# Editing a nanobody against MsrB

The target was the peptide methionine sulfoxide reductase MsrB from Luteibacter, possibly a single domain of it.

Target sequence: MAADAPKPPQGGNVTLDCFAPDKKPLGSCVEARVVLTDEQWKAKLDGRSYYVTRHEGTEPPYTGPGWDRHDNGLYRCIGCDTALFDSATKFDSGTGWPSFWQPISKRNIVQTDDRSLMEDRTAVSCARCGSHLGHVFDDGPDPTGLRYCMNAVAMHFVPVPGVHITLS

Starting nanobody: DVQLVESGGGLVQPGGSLRLSCAASGDTISDLRMGWYRQAPGKQRELVATISSLGGTKYADSVKGRFTISRDNAKNTVYLQMNSLRPEDTAVYYCNAADYPTIGDPYEYWGQGTLVTVSS

The predicted pose of the binder on its target:
């Protein structure tokens, strides 16, 4: 484990928008931030999820579980279960990563400029636990023109219960 | 709530230029899609240009190459630079702020418009 400078304080609360498993909005919610030690994160997450979310890794394209899924449901943060994306905004970007034209709520994510590597990229992280999720680009489809290019292993998919007649 | 106020319209000769401004107040526009629309007398309102929250732009074919949309999030303002103006550009120009949440009602805010007249 590398020695670190003191990390910014990440305790306290964050205001999110909360959603039931069937995607019903539950309104604004105040949640405690999820602050764990590195060892606790390693114990909680599998190795790929840990590497991507805690060390800003990127999964290879066409490999993430459900990268090409179009079933109805929600994508939630693998680290803290915060709702991140609605399947209704998912689209096929041709990149091999799950792609969305907007988050389920702007409150539930944080966007940070990532210009340290000669590329103009905007990193996207979970607002509650700080997990790295992926990047957002301005080459996406209407209506937003945005493409949220996410690592599949940073999220888990929760299908909508009781969608009895949907054929995909 | 976002309130939008357009300015910069006026009378201009063909071939001239105008710069429209859209000042937003009440909330930041930094994470909103912004756009300019126009409506000529007796015609439906039509899209002129849009700009995403990250700065990506799209234009109607009739204005591409002549008009440039831009935003200054620090000033909470959107601009439309209109060059090589033609009589057919005569219209009331409206600023639009839009957010399309996947859950909940979409919302849009519109300005009251600014008149641009292109005439000899």
């Amino acid at each position: 484990m590398a020695a670190d400078a003191p990390k910014p304080p990440q305790g306290g609360n964050v205001t999110l928008d909360c959603f039931a498993p069937d995607k019903k909005p539950l309104g604004s919610c105040v949640e405690a931030r999820v602050v764990l030690t590195d060892e606790q994160w390693k114990a909680k997450l599998d190795g790929r999820s840990y590497y991507v979310t805690r060390h800003e890794g990127t999964e290879p394209p066409y490999t993430g579980p459900g990268w090409d899924r179009h079933d109805n449901g929600l994508y939630r943060c693998i680290g803290c279960d915060t709702a991140l994306f609605d399947s209704a905004t998912k689209f096929d970007s041709g990149t091999g990563w799950p792609s969305f034209w907007q988050p389920i709520s702007k409150r539930n994510i944080v966007q940070t400029d990532d210009r340290s590597l000669m590329e103009d990229r905007t990193a996207v992280s979970c607002a509650r636990c700080g997990s790295h999720l992926g990047h957002v680009f301005d080459d996406g489809p209407d209506p937003t023109g945005l493409r949220y290019c996410m690592n599949a292993v940073a999220m888990h998919f929760v299908p909508v219960p009781g969608v009895h007649i949907t054929l995909s | 709530d976002v309130q939008l106020v357009e300015s910069g319209g006026g009378l201009v000769q063909p071939g001239g230029s105008l710069r429209l401004s859209c000042a937003a107040s009440g909330d930041t526009i930094s994470d909103l899609r912004m756009g300019w629309y126009r409506q000529a007398p007796g015609k439906q309102r039509e899209l002129v240009a849009t700009i995403s929250s990250l700065g990506g732009t799209k234009y109607a074919d009739s204005v591409k190459g002549r008009f440039t949309i831009s935003r200054d999030n620090a000033k909470n303002t959107v601009y439309l630079q209109m060059n090589s103006l033609r009589p057919e550009d005569t219209a009331v120009y409206y600023c639009n702020a839009a957010d399309y949440p996947t859950i909940g009602d979409p919302y849009e805010y519109w300005g009251q418009g600014t008149l641009v007249t292109v005439s000899s």

Residues are numbered sequentially along each chain, not by an antibody scheme. All structures and outcomes described here were predicted computationally, and none was measured in an experiment.

The site included a hydrophobic patch formed by the target's strand residues V136 and F137 and loop residue L146, against which the binder placed L54 of CDR2. Binder K58 formed a salt bridge with target D142. In CDR1, D31 met target K106, and R33 hydrogen-bonded to the backbone of target P143. In CDR3, Y100 lay against target P143 and made a backbone hydrogen bond to target Q102, while T102 and I103 rested on target D86 and P25, respectively.

## L54→F

The edit L54→F in CDR2 reduced predicted binding. Leucine had fitted against target V136, F137 and L146, whereas the phenylalanine design could not be placed reliably on the target. Both side chains are hydrophobic, so the larger, rigid ring may have been the wrong shape for this patch. The starting design was retained.

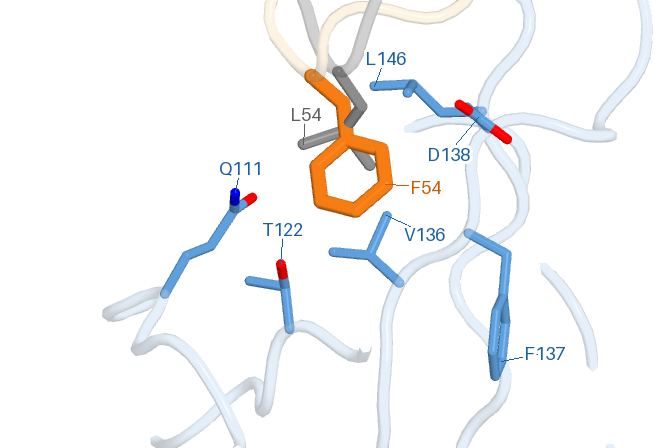
L54→F beside target V136, F137 and L146, with the old side chain in gray, the new one in orange and target residues in blue. In every panel, a dashed line is a polar contact in that particular model; only those that persist from model to model count as bonds in the text.

## S52→N

With S52→N in CDR2, the nanobody was predicted to bind more tightly. Serine had only grazed target D138, T144 and L146. Asparagine hydrogen-bonded to the backbone of target D138 and G145 and packed against L146, suggesting that its longer amide side chain reached groups that the hydroxyl could not. This became the best design so far.

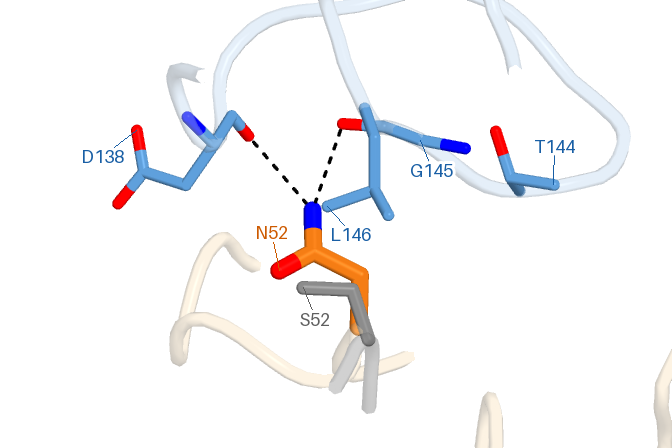
S52→N with target D138, T144, G145 and L146.

## D31→G

Predicted binding was essentially unchanged by D31→G in CDR1. In the best design so far, the aspartate made only slight contact with target K106, and glycine formed a backbone hydrogen bond to the same lysine. The acidic side chain apparently contributed little at this stage. The edit was not carried forward.

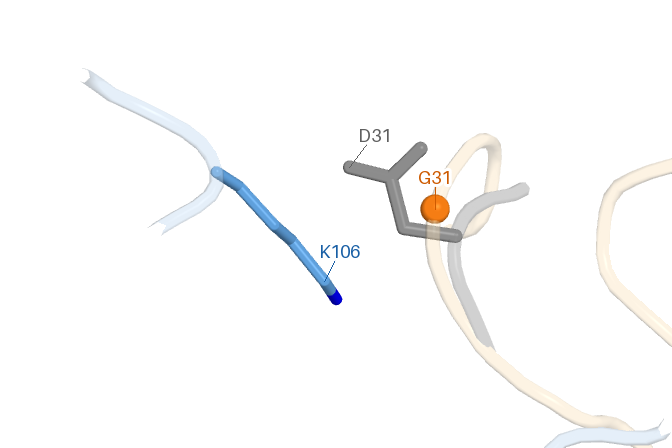
D31→G near target K106.

## R33→G

The predicted effect of R33→G, also in CDR1, was negative. Arginine had by now only a marginal contact with target P143, yet without it no dependable binding pose emerged. So slight a contact does not explain the loss, although glycine may have made the loop too flexible. R33 stayed.

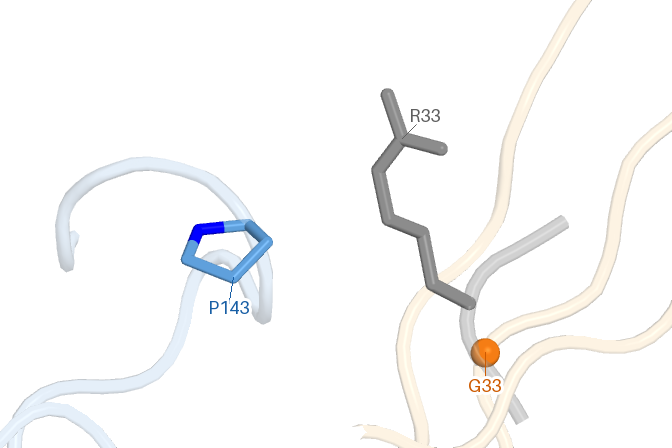
R33→G near target P143.

## Y100→F and I103→V

Together, the CDR3 edits Y100→F and I103→V improved predicted binding. Phenylalanine preserved the backbone hydrogen bond to target Q102 and the packing against P143, so the tyrosine hydroxyl appeared dispensable. At binder position 103, isoleucine had been lying against target D17 and F19, while the shorter valine met P25. Neither edit could be credited alone, and both were carried forward.

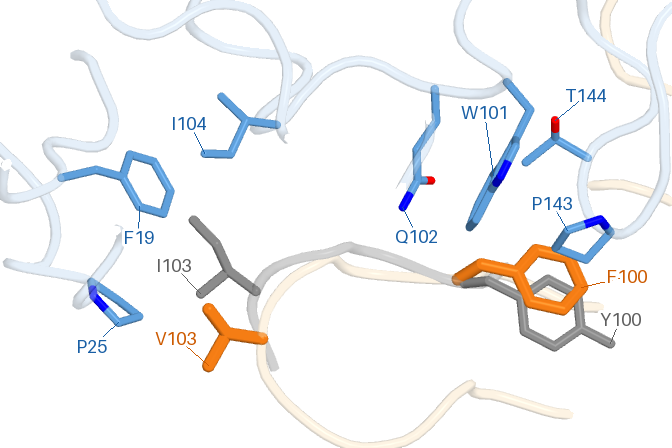
Y100→F and I103→V among target residues including F19, P25, Q102 and P143.

## S53→N

The design carrying S53→N in CDR2 was predicted to bind more weakly. Serine and asparagine both just brushed target L146, so the contacts offered no explanation. Unlike its neighbor at binder position 52, this asparagine found no hydrogen-bond partner on the target. Serine was kept.

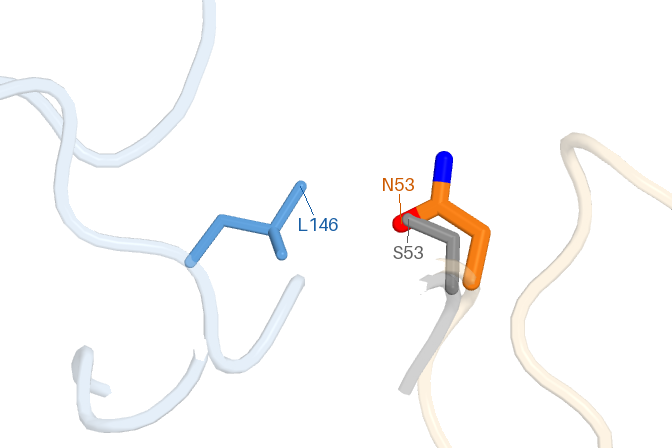
S53→N beside target L146.

## G56→T

G56→T in CDR2 was predicted to be severely damaging. Glycine had sat at the edge of contact with target D138, and the threonine design had no well-defined pose. Glycine fits tight spaces and adopts backbone angles that are difficult for a β-branched residue, and either property could have mattered. The edit was dropped.

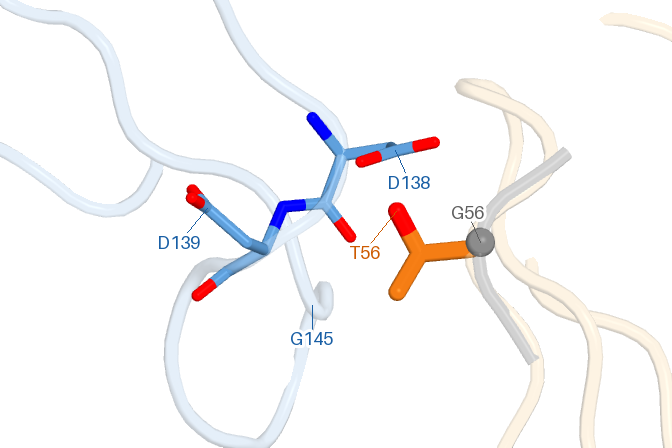
G56→T, with the variant laid onto the earlier design's pose near target D138, D139 and G145.

## G56→N

At the same position, G56→N greatly reduced predicted binding. Glycine's light contact with target D138 again gave way to an uncertain placement of the binder. Asparagine tolerates unusual backbone angles better than threonine does, so the two results together suggested that there might be little room for a side chain. G56 remained.

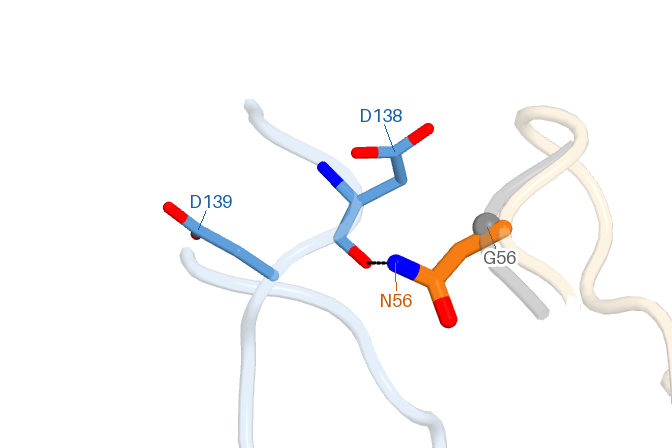
G56→N near target D138 and D139.

## T102→V

The CDR3 edit T102→V was predicted to be advantageous. Threonine had packed against target I104 and hydrogen-bonded to its backbone. Valine, similar in shape but with a methyl in place of the hydroxyl, gave up that bond and contacted target D86, Q102 and I104. Binder V103 also gained contact with target F19. The broader packing seemed to outweigh the lost bond, and this became the best design so far.

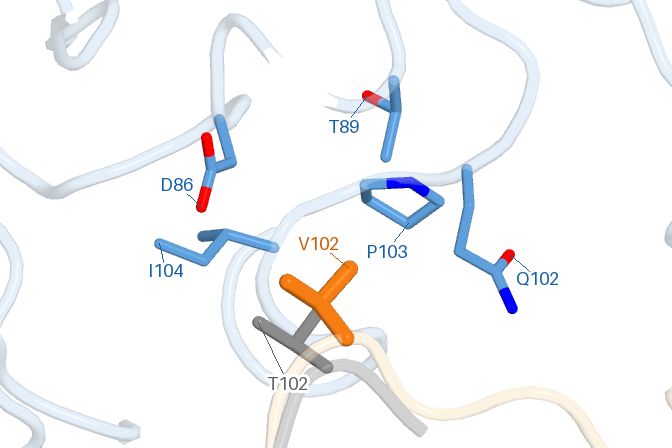
T102→V with target residues including D86, Q102 and I104.

## V102→G

Predicted binding improved with V102→G. Valine's packing against target D86, Q102 and I104 was replaced by a backbone hydrogen bond to Q102. On either side, new backbone-to-backbone hydrogen bonds joined binder P101 to target K106 and binder V103 to target I104, and binder D31 gained packing against K106. In exchange, binder F100 lost its bond to target Q102, and V103 left target P25.

Glycine probably let CDR3 settle so that its main chain could pair with the target's loop, an example of an edit acting through its neighbors. G102 was carried forward.

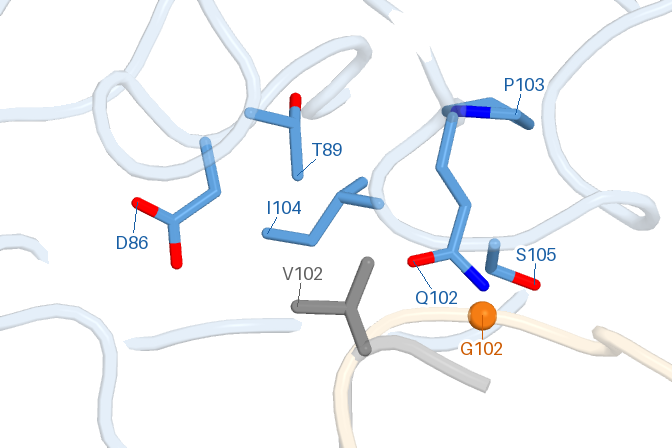
V102→G with target residues including D86, Q102, I104 and S105.

## L32→M

L32→M in CDR1 was predicted to be tolerated, with no clear gain or loss. Neither leucine nor methionine made lasting contact with the target, consistent with a mild hydrophobic exchange outside the interface. Leucine was retained.

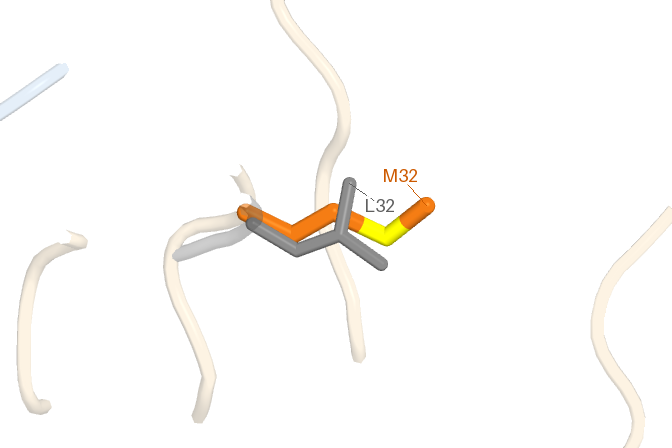
L32→M, with no target residue close enough to be drawn.

## L32→M, G102→T and D105→L

Combining L32→M in CDR1 with G102→T and D105→L in CDR3 had a strongly negative predicted effect. Threonine lost glycine's backbone hydrogen bond to target Q102 and only skimmed I104, S105 and K106. Target K106 also lost its hydrogen bonds to binder D31 and P101 and its packing with D31.

Binder positions 32 and 105 had no persistent target contact before or after. Since L32→M alone had been neutral, the CDR3 edits were the likelier cause, but their effects could not be separated. None of the three was kept.

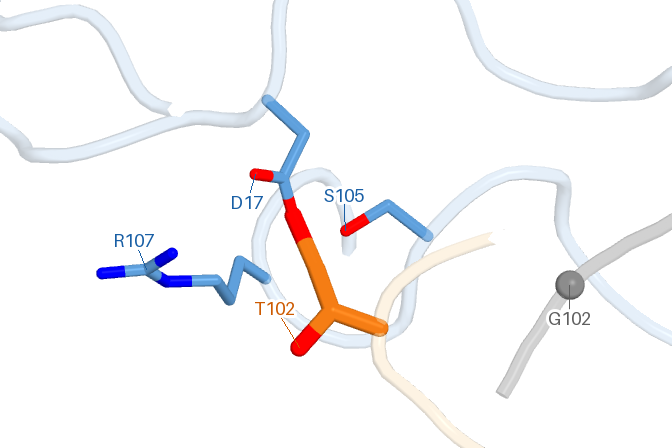
G102→T, with the old binder laid onto the new pose near target D17, S105 and R107.

## N52→P and V103→I

The design with N52→P in CDR2 and V103→I in CDR3 was predicted to bind far more weakly. Proline lacks asparagine's side-chain amide, and it lost the hydrogen bonds to the backbone of target D138 and G145, leaving only glancing contacts with that loop. Binder G56 gained a backbone hydrogen bond to target D138.

Isoleucine kept valine's packing against target D86 and I104 and its backbone bond with I104. The contacts therefore pointed toward the proline, although it was not tested alone. Both edits were discarded.

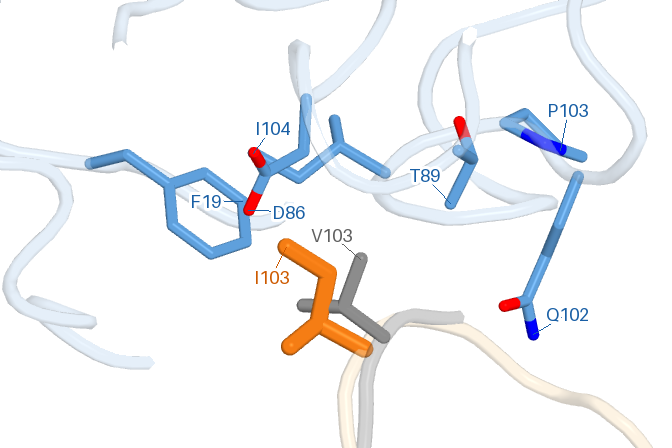
V103→I with target residues including D86, T89, Q102 and I104.

## A98→L, G102→V and P106→V

The predicted effect of A98→L, G102→V and P106→V, all in CDR3, was positive. Binder V102 kept the backbone hydrogen bond to target Q102 and added packing against F19 and S105. Binder F100 regained its bond to target Q102, and V103 gained contacts with target T89 and Q102, while K58 lost a hydrogen bond to the backbone of target G140.

Binder positions 98 and 106 did not engage the target consistently in either design. Glycine had earlier outperformed valine at position 102, so these accompanying edits may have reshaped the loop to suit valine, but no design isolated their roles. All three entered the best design so far.

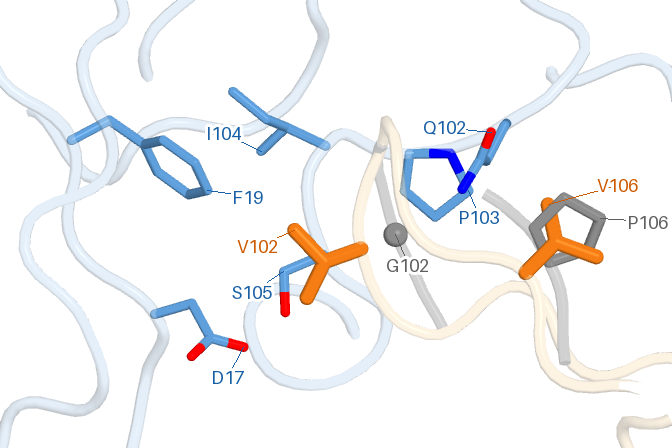
G102→V and P106→V with target residues including F19, Q102, I104 and S105.

## F100→M

F100→M in CDR3 left predicted binding about the same. Methionine reproduced the backbone hydrogen bond to target Q102 and the packing against P143 and T144, suggesting that a flexible hydrophobic chain could stand in for the ring. Binder V102 lost its bond to target Q102 and V103 its contact with target T89, without evident net cost. Phenylalanine stayed.

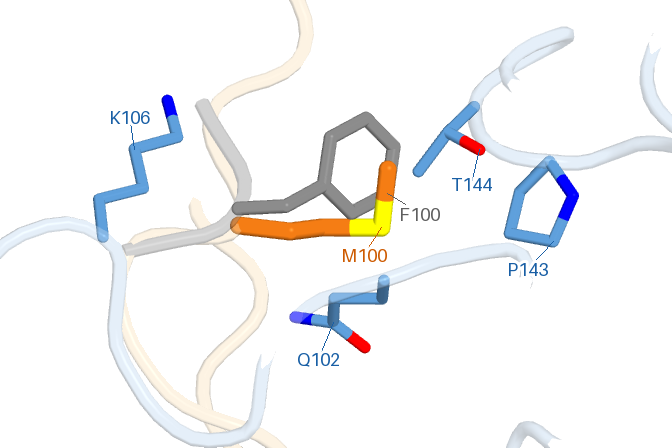
F100→M with target Q102, K106, P143 and T144.

## S53→D and V102→A

Predicted binding was reduced by S53→D in CDR2 together with V102→A in CDR3. Aspartate pressed against target L146, which serine had scarcely reached. Alanine kept the backbone bond to target Q102 and the contact with S105 but no longer met F19. Packing was also lost between binder D31 and target K106, and between binder V103 and target T89. A charge beside a hydrophobic residue, thinner CDR3 packing, or both could have been responsible. Neither edit was adopted.

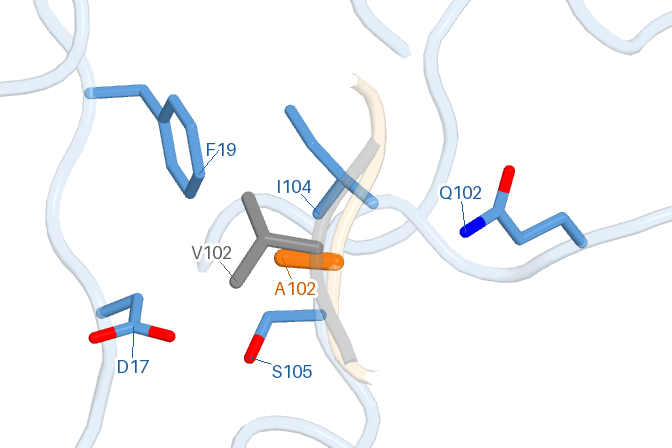
V102→A with target residues including F19, Q102 and S105.

## The design with S52→N, A98→L, Y100→F, T102→V, I103→V and P106→V

The best design overall arose from the A98→L, G102→V and P106→V step. It had a confidently modelled interface and was predicted to bind far more tightly than the starting nanobody.

Final sequence: DVQLVESGGGLVQPGGSLRLSCAASGDTISDLRMGWYRQAPGKQRELVATINSLGGTKYADSVKGRFTISRDNAKNTVYLQMNSLRPEDTAVYYCNALDFPVVGDVYEYWGQGTLVTVSS

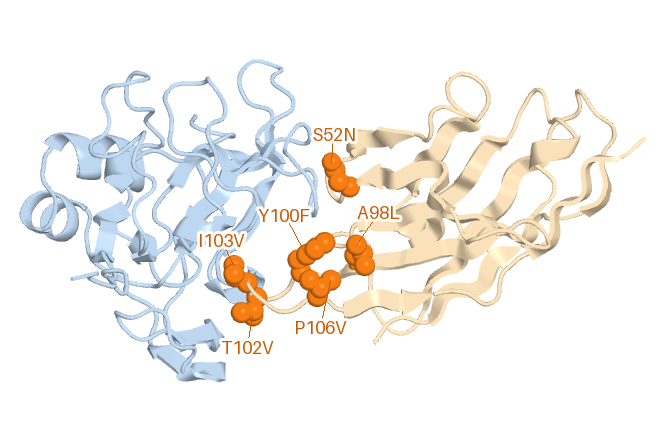
The whole final complex, with the target in pale blue, the binder in pale orange and the side chains that differ from the start as orange spheres.

## What the predictions favored

In CDR2, the predictions favored an asparagine at position 52 to hydrogen-bond with the backbone of target D138 and G145, a leucine at 54 on the V136, F137 and L146 patch, serine at 53 and glycine at 56. The final interface also paired opposite charges, binder K58 with target D142 and binder D31 and D99 with target K106, although D31 had earlier been replaceable and the other two were never edited.

In CDR3, they favored main-chain hydrogen bonds from binder positions 100 to 103 to target Q102, I104 and K106, supported by nonpolar side chains. Phenylalanine or methionine served at 100 and valine at 103. Position 102 suited glycine, or valine in the company of L98 and V106, better than threonine.

The predictions argued against phenylalanine at binder position 54, asparagine at 53, removal of the R33 side chain and especially a side chain at 56. Proline at 52, aspartate at 53, alanine at 102 and leucine at 105 also warranted caution, although each appeared only alongside other edits.